The starting design is an 88-residue minibinder that lays its third strand along a strand of the target, a single-stranded DNA-binding protein from Actinomycetota.

Target sequence: MATQGKVDGDAKLANEVRLIGRISQEPESRELPSGDTIWTFRVVVPRAPAAVRPHQSVDALECVVWSGRLKRFVRTWHAGDVVEVSGQLRRRFYRAGGAAVSRVEVEVSSGRVIRRATSG

Starting binder: MKKVYKNYIVGTEYQGLKLRIRISISKDSKGKLSFELTVPLVLVDERFEKIANEFAEKMAKAKSFEEMEKIAEEYKEKFNEYLKEEFQ

A model of the two together, with the target as the first chain:
Amino acid sequence: MATQGKVDGDAKLANEVRLIGRISQEPESRELPSGDTIWTFRVVVPRAPAAVRPHQSVDALECVVWSGRLKRFVRTWHAGDVVEVSGQLRRRFYRAGGAAVSRVEVEVSSGRVIRRATSG
Amino acid sequence: MKKVYKNYIVGTEYQGLKLRIRISISKDSKGKLSFELTVPLVLVDERFEKIANEFAEKMAKAKSFEEMEKIAEEYKEKFNEYLKEEFQ
């Protein structure tokens, strides 16, 4: 092993998220200022019992889809579907109400429906 | 009014991981100004946070698209310097 202490790059950087959960509301499309269309949805994942708090038994994670191929699949997804998504966390800064705000979202790189909602 | 949009991208590749910072600015047909800065979450150290928060505060106060362009070009350079120094 090289003694390159300055190669802290050998410390592995990682930004990988895998979620299995229920879509809480219909996926929606949104047009960006560039004219590009993206799709967004929220995946709800149950918390482990030790992490459950009053009024907080689940985590809700915002997901964004940029890929044209994935958009075609996401258009067929519905609230209540159980899906598996993988992607990376992105932090987005933008203007809201005259002030700067930021949010963390999952930029989806892959996904699939595990189980369709039974109603509909 | 005419819709305008500009996109500024800086990035590097570090051990196969693409680290890309995107600045988008726009003025819609009603004259509404918008900006967006999108970053990989791995960029979370104190130095980056200072640059990003300064950028966001300046952009939130910008009163024209031309002012946003000036801020975007300045901060594209600052983000590029950050990436080169931290992830060469």

Binder L37, V39 and L41 make backbone hydrogen bonds with target F93, R91 and L89, respectively. The binder's first helix covers target F93 and reaches R95, A99 and A100, while its first two strands touch target loops around P33 and L13. All structures and binding effects here come from calculation, not experiment.

In trial 1, V39W+A62Q is predicted to bind worse. Binder V39 pairs with and rests against target R91, and the backbone of binder A62 hydrogen-bonds to target R95. The variant cannot be placed reliably. Tryptophan may crowd the paired strands, though neither replacement is tested alone.

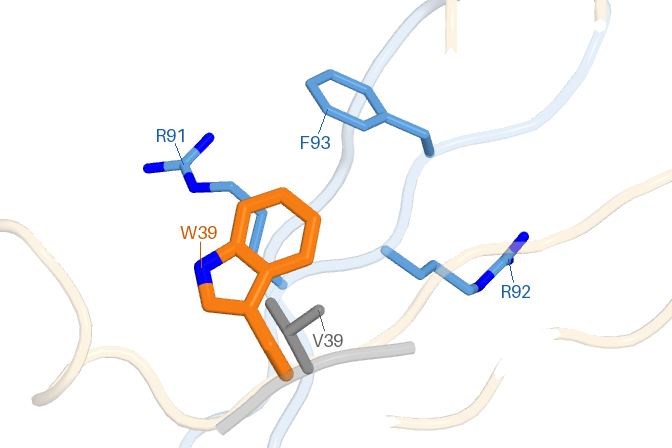
V39W, with the old side chain gray, the new one orange and target R91, R92 and F93 blue. The close-ups each come from a single predicted structure, whose polar contacts are dashed; a bond that most other predictions lack is treated as absent in the text.

Trial 2, S26V+K61Y, is disfavored by the calculation. S26, in the binder's second strand, lies against target P33, while K61 in its first helix only grazes target R95. With no trustworthy model of the new complex, the cause stays open.

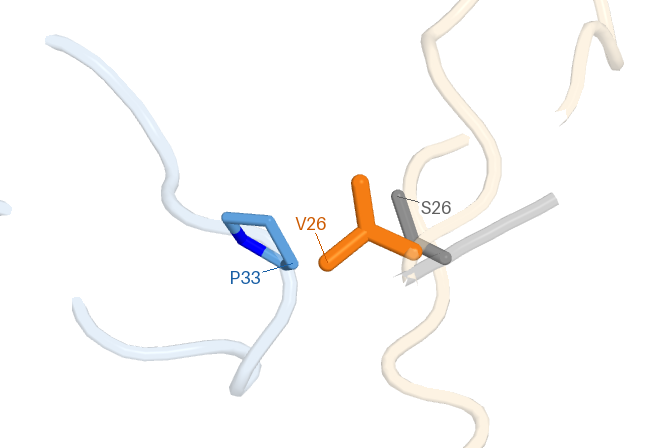
S26V beside target P33.

In trial 3, R22V+E36M underperforms in silico. Binder R22 just brushes target W66, but binder E36 forms a salt bridge with target R92 that methionine cannot make. That loss is a plausible cause, although two charges go at once and the variant's placement is uncertain.

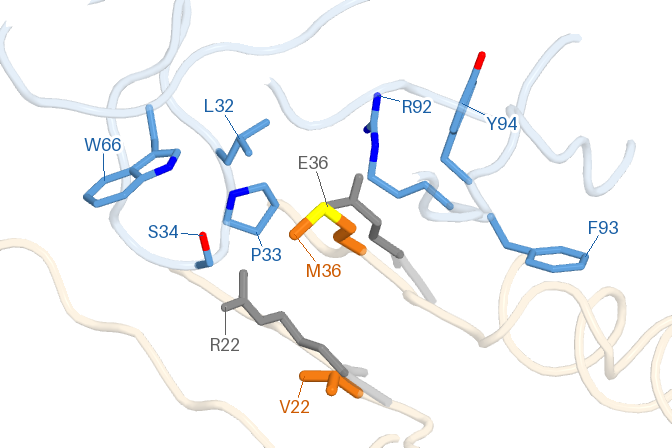
R22V+E36M near target P33, W66 and R92.

Trial 4, A60M, leaves predicted binding about the same. Alanine in this first-helix position touches target A99 and A100, and methionine extends the packing to R95 and G98. Binder K3, Y5 and N7 gain contacts with target E31, G35 and S34. However, backbone hydrogen bonds to target R95 disappear and binder F35 leaves target F93, so gains and losses may cancel. The starting design remains the parent sequence.

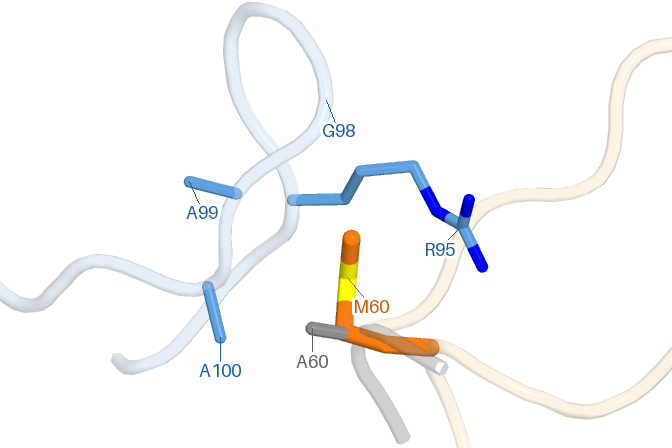
A60M with target R95, G98, A99 and A100.

Trial 5, R22W+L41W, is expected to hurt. Binder R22 has only its glancing contact with target W66, whereas binder L41 nestles among target L89, R91 and V104. No dependable arrangement emerges for the variant. That niche may be too tight for a rigid indole, but either replacement could be responsible.

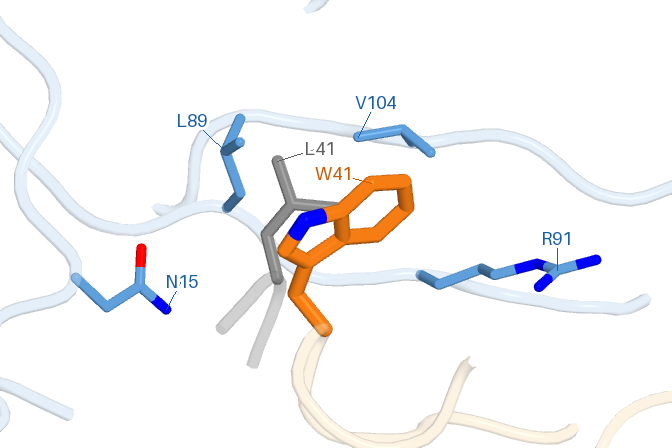
L41W among target N15, L89, R91 and V104.

In trial 6, F35W+T38S is predicted to bind better and becomes the parent sequence. Both positions lie in the binder's third strand. Tryptophan covers target F93, Y94 and R95 as phenylalanine does, with a broader ring. Serine hydrogen-bonds to target R90, which threonine merely leans on, and binder R20 and P40 also engage that arginine. Meanwhile, binder M59 loses its bond to target R95, and binder A60 its hold on target A99 and A100. The benefit could come from either replacement or both.

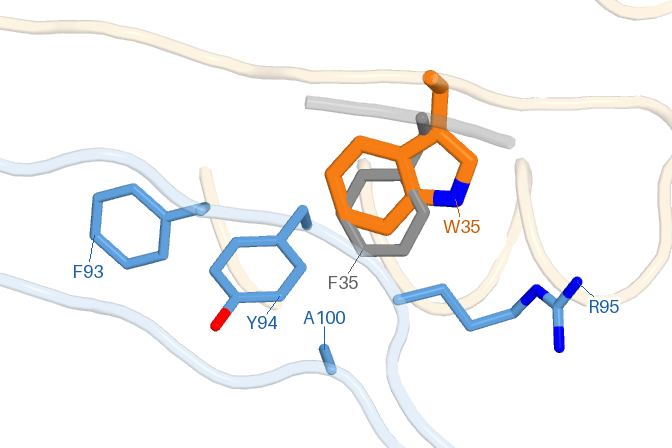
F35W against target F93, Y94, R95 and A100.

Trial 7 repeats A60M, which on this background is favored by the calculation and is kept. The alanine now has no stable partner, while methionine reaches target R95, A99 and A100. Binder N7 also gains a hydrogen bond to the backbone of target S34. The longer side chain probably bridges a gap opened in trial 6, which would explain why it offers no net gain in trial 4.

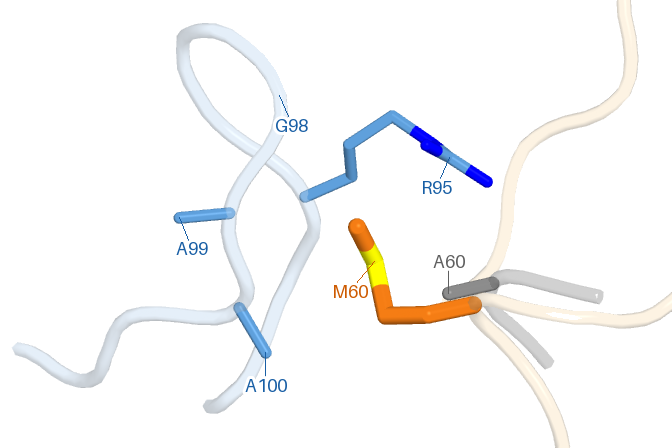
A60M beside target R95, G98, A99 and A100.

Trial 8, F87N, makes little difference in silico and is not kept. The binder's second helix loses its contact with target L13, and the bond from binder N7 to target S34 also goes. Both appear dispensable.

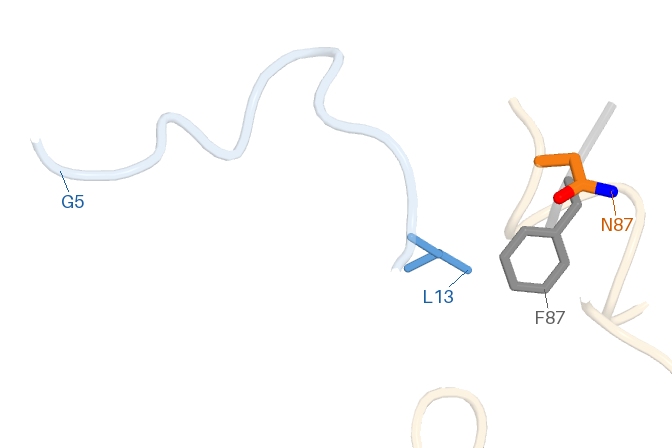
F87N near target G5 and L13.

In trial 9, V44L is computed to be roughly neutral, so the parent sequence stands. This binder loop position trades packing against target Q4 for a faint touch on R91, and binder Y14 gains a hydrogen bond to the backbone of target A11. The extra carbon seems to find little to fill.

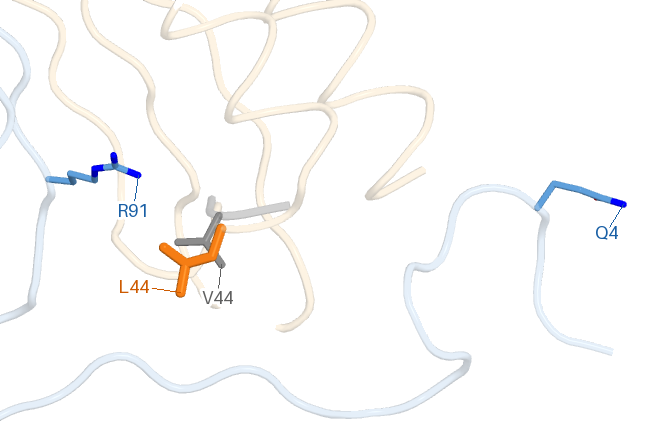
V44L with target Q4 and R91.

Trial 10, Q15N, is predicted to bind about as well as the parent sequence and is set aside. Either amide in this binder loop only skims target A11 and K12, so shortening it presumably costs little. New contacts from binder Y14 and L17 to target A11 and A14 bring no evident advantage.

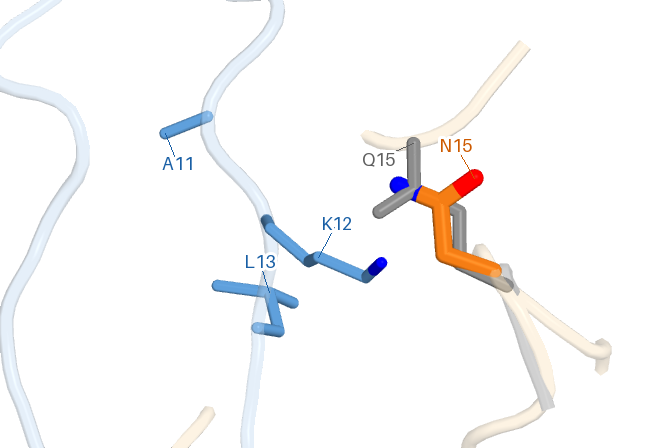
Q15N alongside target A11, K12 and L13.

In trial 11, K3W+E36W is less likely to bind, by the model. Binder K3 gives up a salt bridge with target E31 for a ring against target P33. Binder W36 still meets target R92, but without a complementary charge, and binder Y5 and N7 lose contacts with target G35 and S34. Aromatic bulk seems a poor substitute for polar pairing here.

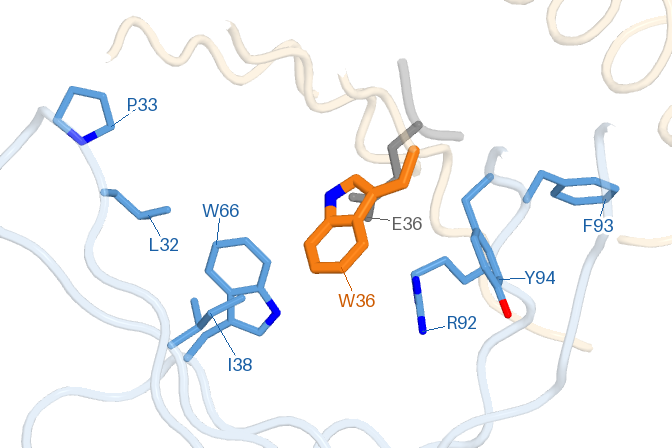
E36W near target L32, P33, W66 and R92.

Trial 12, P40V, is disfavored by the calculation. At the end of the binder's third strand, both proline and valine make only marginal contact with target N15, L89 and R90, so the contacts do not explain the result. Proline may hold the backbone in a useful shape between two strand-pairing residues.

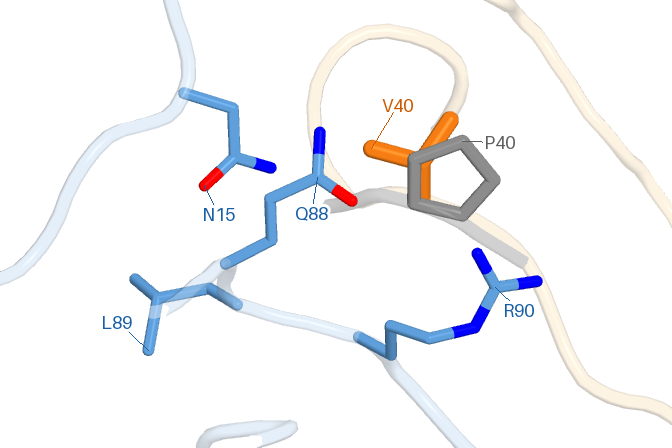
P40V with target N15, Q88, L89 and R90.

In trial 13, N7M+E36D comes out about level in silico and is not adopted. Methionine loses binder N7's contacts with target S34, and the nearby salt bridge to target E31 goes too. In exchange, aspartate makes a salt bridge with target R92, and binder R22 leaves target W66 to pair with E107. The new ion pairs may offset the losses.

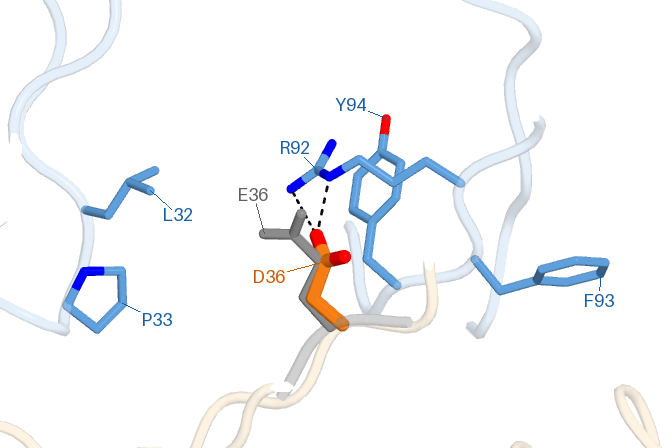
E36D beside target L32, P33 and R92.

Trial 14, E86N+F87M, is expected neither to help nor to hurt, and the parent sequence stays. These second-helix positions let go of target K6 and L13. A few contacts with target S34, R91 and F93 also lapse, while binder Q15 gains a hydrogen bond to the backbone of target L13. Again, the binder's C-terminal end seems to contribute little.

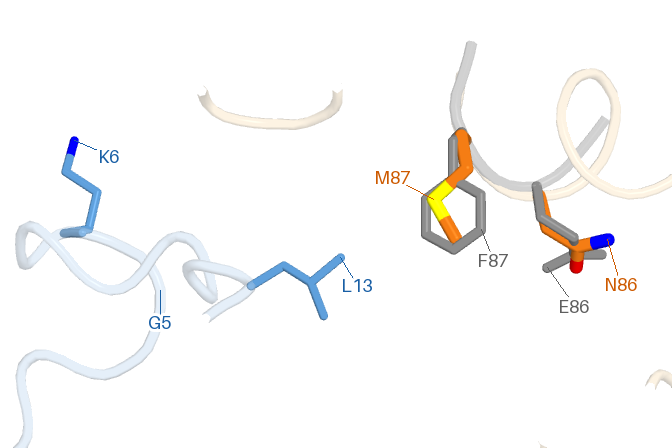
E86N+F87M near target G5, K6 and L13.

In trial 15, S38N+A52W is predicted to bind worse. Asparagine keeps the hydrogen bonds to target R90, and tryptophan in the first helix touches target A100 as well as F93. Farther away, binder K3, Y5 and N7 lose contacts with target E31, G35 and S34. A large ring in place of alanine might shift the whole binder, though its effect cannot be separated from that of S38N.

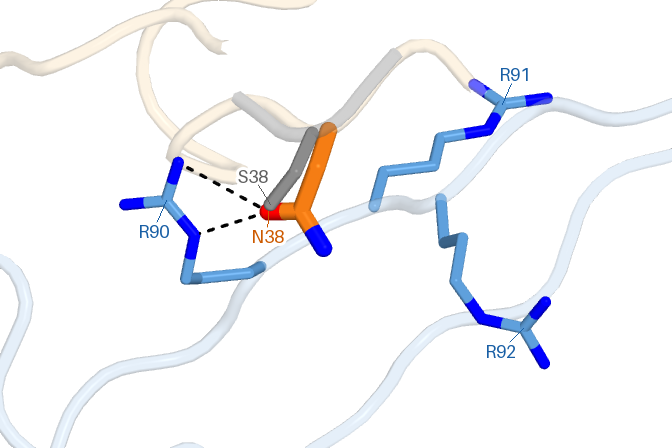
S38N with target R90, R91 and R92.

In trial 16, S24G+L41M outperforms the parent sequence in silico and is retained. Glycine in the binder's second strand largely withdraws from target P33 and S34. Methionine keeps leucine's backbone bond to target L89 and its packing with L89, R91 and V104. Binder Y5, R22 and E36 gain contacts with target E31, E107 and L32, while some with target S34, R92 and F93 are lost. A flexible side chain in the niche, or more room beside the loop, may let the binder settle better.

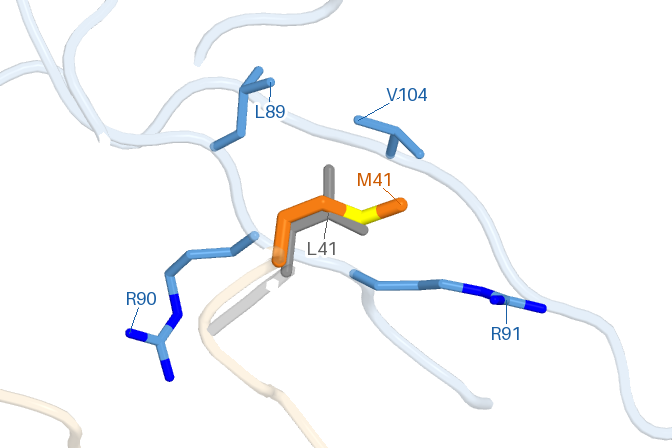
L41M among target L89, R90, R91 and V104.

The best design overall carries S24G+F35W+T38S+L41M+A60M. It is predicted to bind far better than the start, and its interface is modelled with confidence.

Final binder: MKKVYKNYIVGTEYQGLKLRIRIGISKDSKGKLSWELSVPMVLVDERFEKIANEFAEKMMKAKSFEEMEKIAEEYKEKFNEYLKEEFQ

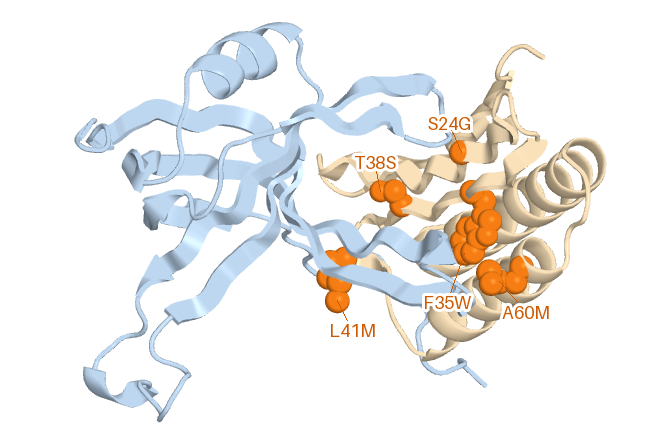
The final complex, with the target pale blue, the binder pale orange and side chains that differ from the start as orange spheres.

For this target, the predictions favor a binder that pairs its backbone with target L89, R91 and F93 through positions 41, 39 and 37, with proline kept at 40. Around that strand they favor a large aromatic at 35 against target F93 to R95, a small hydrogen-bonding residue at 38 for target R90, and a flexible hydrophobic residue at 41 beside target V104, together with glycine at 24. These four preferences come from paired replacements. Methionine at 60, reaching target R95, A99 and A100, is expected to help once W35 and S38 are present.

The favored design also matches charges, with binder K3, R22 and E49 facing target E31, E107 and R91, and it keeps an acid at 36. The calculations argue against valine at 40 and, less certainly because each came with a second replacement, against tryptophan at 3, 22, 36, 39, 41 or 52. The replacements tried at binder positions 15, 44, 86 and 87 make little predicted difference.